# Mutating a nanobody against a Chryseobacterium immunity protein

The target is an immunity protein 35 domain-containing protein from Chryseobacterium, or possibly one domain of it.

Target sequence: MLSENEIINVAKTYLAAIEKKVGEPLILPQELMIKKKYGIYFIYHSKKYWETKDWEEKLLGNAPFLVESKSGKIIEFGTSRGIDFYIEEYEAGRLPDMPRLSDFQ

The binder is a nanobody (VHH) of 118 residues.

Starting sequence: QVQLVQSGGGLVQAGGSLRLSCAASVRVSSLIETGWYRQAPGKQRELVADIARSGSIDYADSGKGRFTISRDNAKNTVYLQMNRLKPEDTAVYYCHADDGSSPSPFAWGQGTQVTVSS

The target's site combines hydrophobic side chains (Leu32, Ile43, Trp55, Leu60, Ile83), charged ones (Glu31, Lys53, Lys58, Asp84) and loop backbone around Gly61 and Thr79. Numbering is sequential along each chain and follows no antibody scheme. All structures and changes in binding here are computed, not measured.

Each mutant is built from, and compared with, the parent sequence, meaning the best design so far. Mutations are always in the binder.

## Ile32→Ser + Ser54→Glu + Asp58→Asn

This mutant is a large regression from the parent sequence in predicted binding. In the parent, Ile32 of CDR1 rests against the target's Leu32, Ile43 and Ile83, while Ser54 of CDR2 hydrogen-bonds to the backbone of target Glu31. The mutant cannot be placed reliably. Serine probably leaves the hydrophobic patch uncovered, and glutamate may repel Glu31, but the three mutations cannot be judged separately.

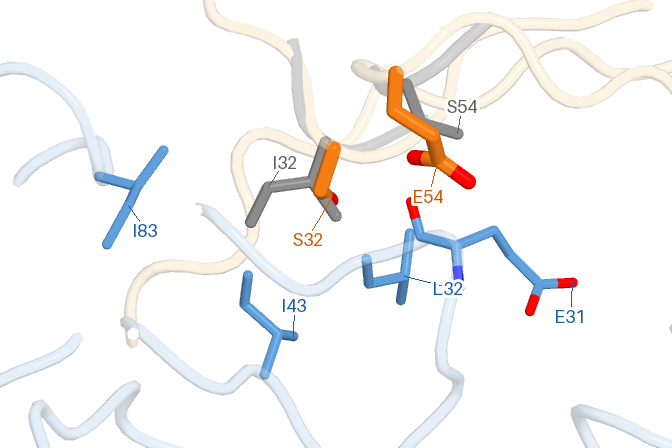
Ile32→Ser + Ser54→Glu overlaid on the parent's pose, with old side chains gray, new ones orange, and target Glu31, Leu32, Ile43 and Ile83 blue. Dashes in these pictures mark polar contacts in a single prediction; some don't hold up in repeat predictions, and the text doesn't count them.

## Asp58→His

The Asp58→His mutant is predicted to engage the target more strongly than the parent sequence does. This CDR2 position only grazes target Lys53 with either side chain, so the contacts do not explain the gain. His58 is carried forward.

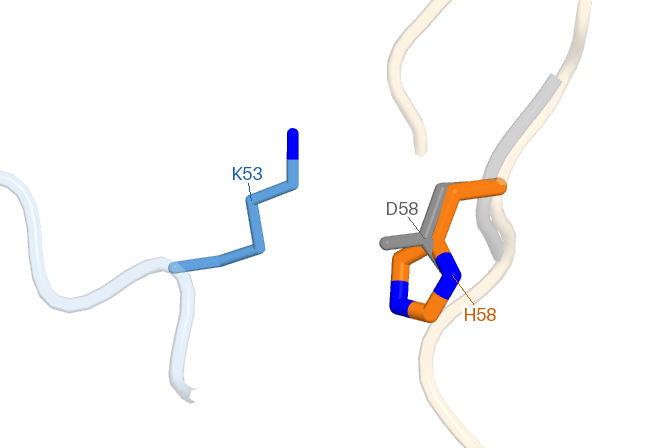
Asp58→His beside target Lys53.

## Ser101→Asn

With Ser101→Asn, computed binding deteriorates sharply. In CDR3, Ser101 lies against target Arg81. Asparagine meets target Ser80 instead, and the binder's Asp99 loses contact with target Gly82. In this version of the loop, the larger side chain seems to displace its neighbors.

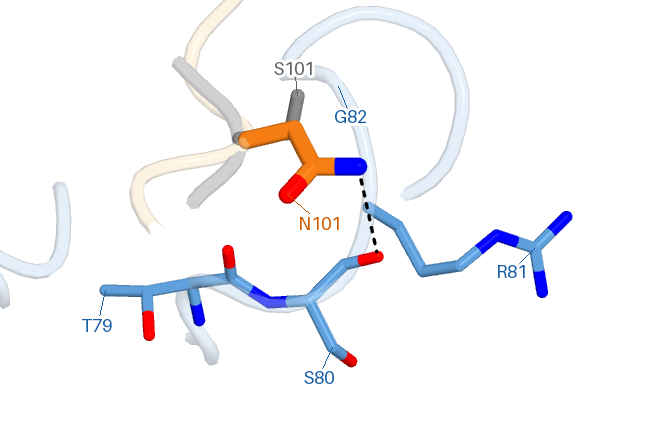
Ser101→Asn beside target Thr79, Ser80, Arg81 and Gly82.

## Asp50→Trp

The modeled interface after Asp50→Trp is plausibly far less stable. Asp50 of CDR2 forms a salt bridge with target Lys53, whereas the mutant has no dependable bound arrangement. Tryptophan cannot supply the negative charge and adds considerable bulk, either of which could account for the loss.

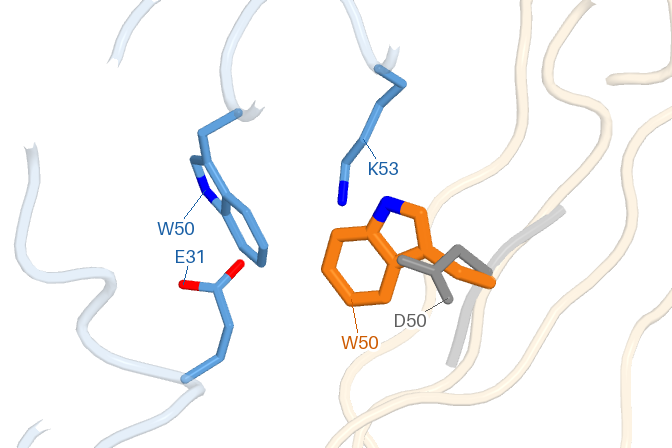
Asp50→Trp overlaid on the parent's pose, near the target's Glu31, Trp50 and Lys53.

## Ala52→Pro + Ser101→Gly + Pro103→Glu

Introduced into the parent sequence, these mutations produce a large loss in predicted binding. Pro52 meets target Glu31, Glu103 meets target Thr79 and Ser80, and the binder's Ser102 trades a hydrogen bond to Thr79 for bonds to the target backbone at Gly61 and Asn62. However, Gly101 keeps little of serine's contact with target Arg81, and the binder's Ser56 leaves Glu31. Adding glycine and removing proline may also make CDR3 too flexible.

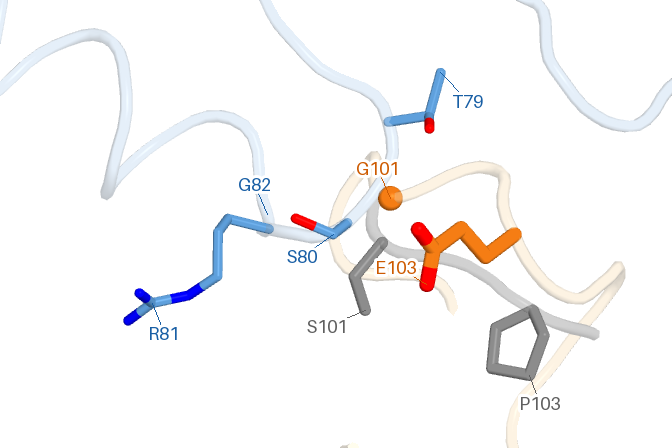
Ser101→Gly + Pro103→Glu beside target Thr79, Ser80, Arg81 and Gly82.

## Ala52→Thr + Ser54→Asn + Pro103→His

The modeled complex suggests that this combination tightens binding. Thr52 presses on target Leu32, which alanine scarcely reaches, and Asn54 preserves the bond to the backbone of target Glu31. Where Pro103 only brushes target Leu60, His103 lies against target Ser80 and hydrogen-bonds to the Thr79 backbone.

The binder's Ser102 changes partners just as in the preceding mutant, so that shift alone does not ensure a gain. Better filling at positions 52 and 103 may contribute. All three mutations are kept.

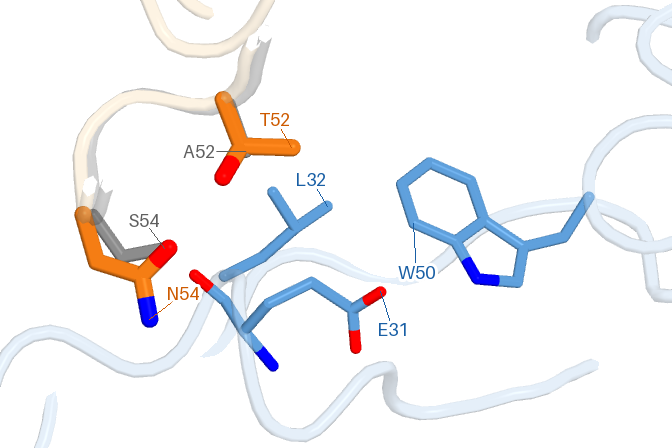
Ala52→Thr + Ser54→Asn near target Glu31, Leu32 and Trp50.

## Ser30→Asn + His58→Glu + Pro105→Glu

The prediction for this mutant is a steep regression from the parent sequence. Ser30 and His58 make only marginal contact, but Pro105 nestles against target Trp55 and Leu60 and bonds through its backbone to target Lys58. No convincing complex emerges after mutation. Placing a charge on this hydrophobic surface is a likely cause, though Glu58 also restores the negative charge removed earlier.

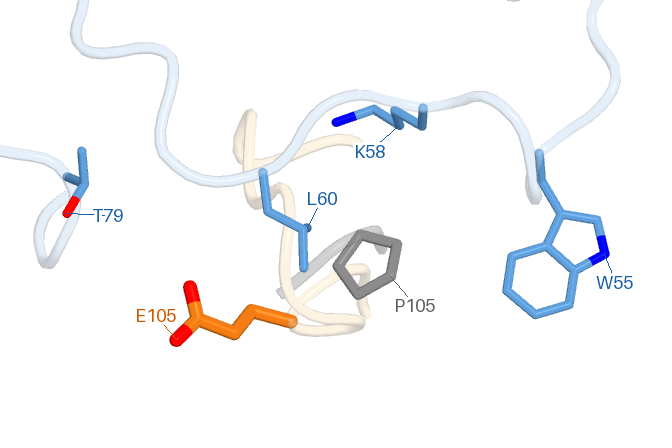
Pro105→Glu overlaid on the parent's pose, near target Trp55, Lys58 and Leu60.

## Ser102→Thr

The Ser102→Thr mutant is expected to engage the target about as strongly as the parent sequence. Both residues pair their backbone with that of target Gly61 and Thr79. Threonine adds contact with target Leu60 and moves a hydrogen bond from the Asn62 backbone to that of Gly61. The extra methyl group appears tolerated without benefit, and serine stays.

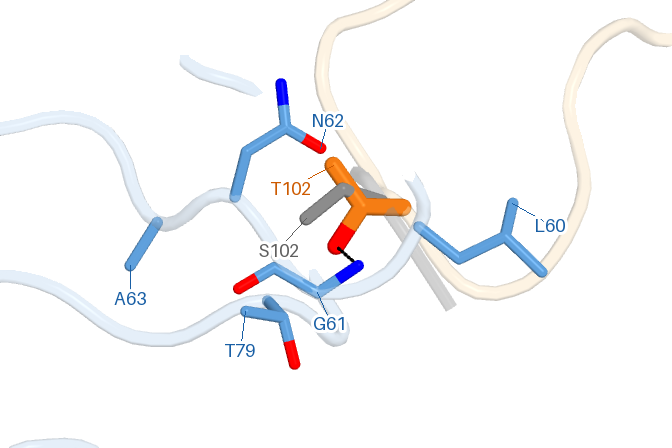
Ser102→Thr among target Leu60, Gly61, Asn62 and Thr79.

## Ile32→Thr + Thr52→Val + Ser102→Asp

Predicted binding deteriorates greatly with these three mutations. The parent's contacts, including Thr52 against target Leu32, give way to an uncertain pose. Threonine at binder position 32 offers the hydrophobic patch less carbon than isoleucine. Aspartate at 102 puts a carboxylate, which cannot donate a hydrogen bond, where serine sits close to the target backbone. Either could be responsible.

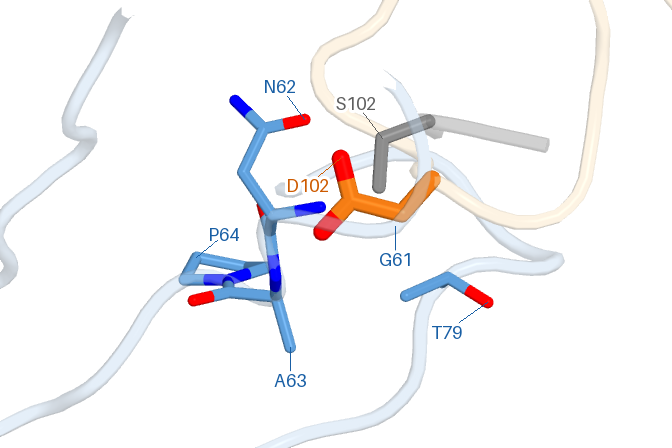
Ser102→Asp overlaid on the parent's pose, near target Gly61, Asn62 and Thr79.

## Gly100→Ser + Ser102→Asp + Ser104→Tyr

After these CDR3 mutations, the computed interface is plausibly much less stable. In the parent, Gly100 skims target Pro64 and the stretch from Arg81 to Ile83, while Ser104 just reaches target Leu60. The mutant has no trustworthy placement. Asp102 again falls under suspicion, although added bulk on either side could also disturb the loop.

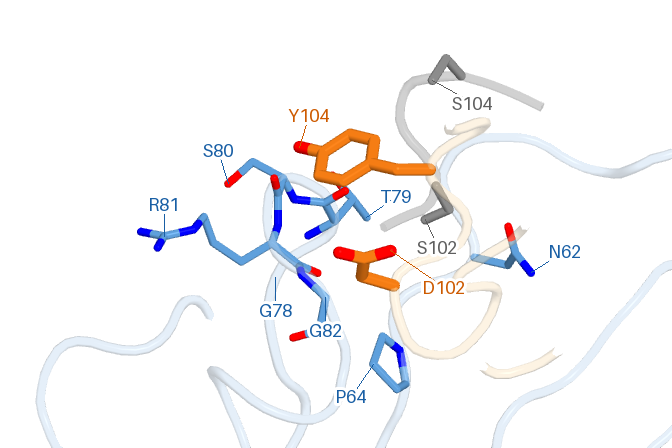
Ser102→Asp + Ser104→Tyr overlaid on the parent's pose, near target Asn62, Pro64 and Gly78 through Gly82.

## Ile32→Leu + Ser104→Thr

Introduced into the parent sequence, this pair produces a predicted gain in binding. The binder's Leu32 still covers target Ile43 and Ile83 but leaves the target's own Leu32, and the binder's Thr52 gains contact with target Glu31. Thr104, like serine, hardly meets target Leu60. Leucine's different branching may let the surfaces settle better, although its effect is not isolated. Both mutations are retained.

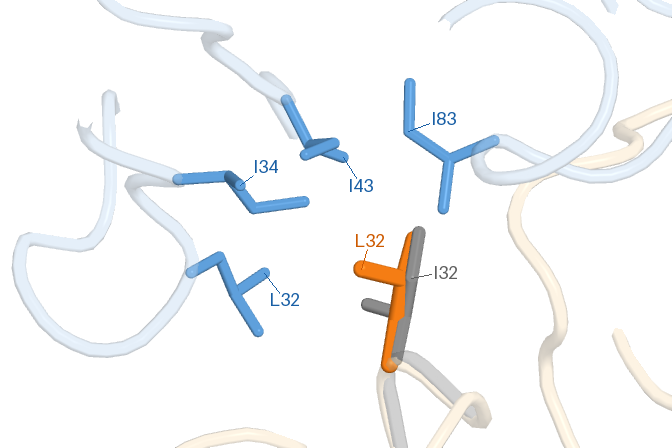
Ile32→Leu near the target's Leu32, Ile34, Ile43 and Ile83.

## Asp98→Arg + Asp99→Ser

Modeling suggests that this pair greatly loosens binding. In the parent's CDR3, Asp98 forms a salt bridge with target Lys58, and Asp99 lies on target Gly82 while pairing with the Ile83 backbone. The mutant's position is unresolved. Arginine would turn an attraction to lysine into repulsion, and losing Asp99 may add to the cost.

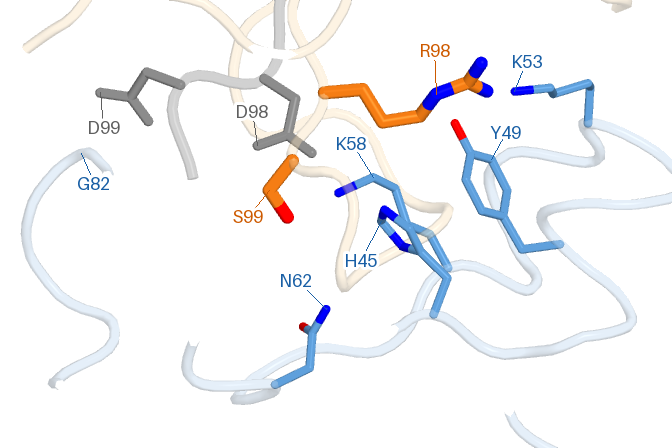
Asp98→Arg + Asp99→Ser overlaid on the parent's pose, near target residues including Lys53, Lys58 and Gly82.

## Asp99→Leu

Asp99→Leu alone is a severe regression in computed binding. No credible complex remains to show the contacts with target Gly82 and Ile83. Leucine could in principle make the same backbone bond, so the aspartate side chain appears to matter. It may suit the start of the target helix at Ile83, since helix amino termini favor negative charge.

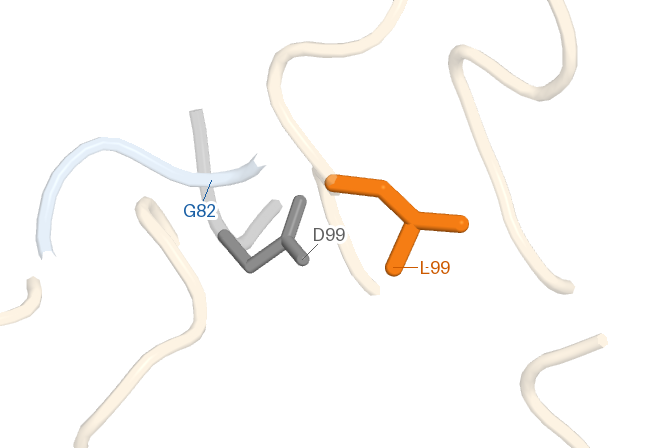
Asp99→Leu with target Gly82.

## Ser101→Asn + Ser102→Gly + His103→Ser

This mutant is predicted to engage the target about as strongly as the parent sequence, which is kept. Asn101 adds a hydrogen bond to the backbone of target Ser80. Gly102 retains the backbone pairing with target Gly61 and Thr79 but loses serine's other contacts, and Ser103 exchanges contact with Ser80 for a backbone bond to Thr79. Gains and losses may cancel.

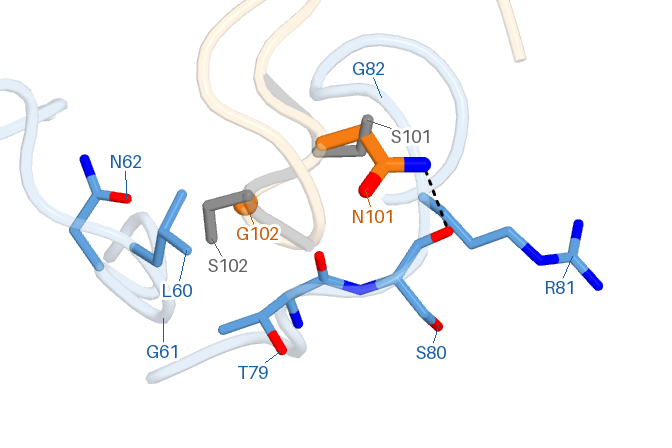
Ser101→Asn + Ser102→Gly near target Leu60 through Asn62 and Thr79 through Gly82.

## Thr52→Glu + Ser102→Ile

With this pair, expected binding deteriorates drastically. Thr52 touches target Glu31 and Leu32 in the parent, and Ser102 fits closely against the target's Gly61 loop. The mutant yields no reliable pose. Glutamate may repel Glu31, while isoleucine may be too bulky for a position that accepts glycine, serine and threonine.

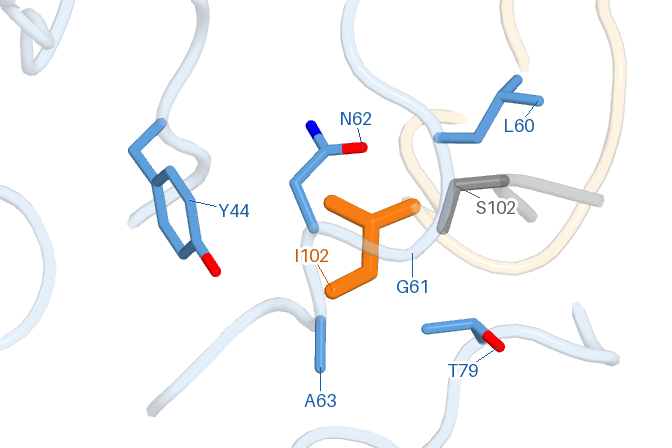
Ser102→Ile overlaid on the parent's pose, near target Leu60, Gly61, Asn62 and Thr79.

## Ser56→Thr + Ser101→Asn + Thr104→Arg

The modeled interface after these mutations is plausibly more stable, and all three are kept. Thr56 touches target Glu31 as serine does, and Arg104 remains at the fringe of target Leu60. Where Ser101 simply rests on target Ser80 and Arg81, Asn101 hydrogen-bonds to the backbone of both.

These bonds could explain the gain, although the other mutations may contribute. Ser101→Asn alone is strongly unfavorable in an earlier parent, so its value seems to depend on the surrounding sequence, perhaps on the absence of Pro103.

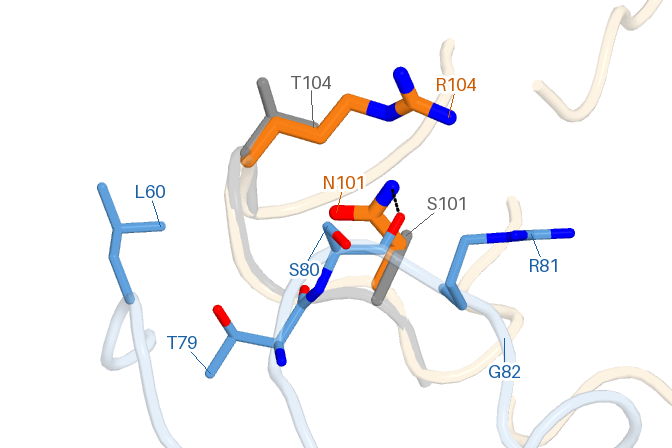
Ser101→Asn + Thr104→Arg near target Leu60, Ser80 and Arg81.

## The resulting design and the target's preferences

This last mutant is the best overall, with a confidently modeled interface and far better predicted binding than the starting sequence. It carries Ile32→Leu + Ala52→Thr + Ser54→Asn + Ser56→Thr + Asp58→His + Ser101→Asn + Pro103→His + Ser104→Arg.

Final sequence: QVQLVQSGGGLVQAGGSLRLSCAASVRVSSLLETGWYRQAPGKQRELVADITRNGTIHYADSGKGRFTISRDNAKNTVYLQMNRLKPEDTAVYYCHADDGNSHRPFAWGQGTQVTVSS

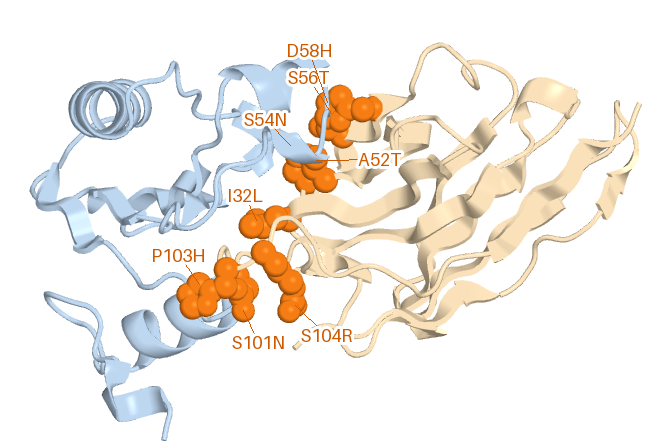
The final complex, with the target pale blue, the binder pale orange and side chains that differ from the start as orange spheres.

The predictions favor a hydrophobic residue such as leucine at binder position 32, over target Ile43 and Ile83. They also favor keeping the binder's aspartates at 50, 98 and 99, facing target Lys53, Lys58 and Gly82, respectively. The binder's Tyr37, Pro105, Phe106 and Trp108 surround target Trp55, and its Glu33 pairs with Lys53, although none is tested alone.

Elsewhere, the favored side chains are polar: Thr52, Asn54, Thr56 and His58 around target Glu31, and Asn101, a small residue at 102, and His103 along the target's loops. The predictions argue against bulky hydrophobic residues at binder positions 50, 99 and probably 102. They also caution against small polar residues at 32 and new carboxylates near target Glu31, Trp55 or the loop backbones, though that evidence comes only from combined mutations.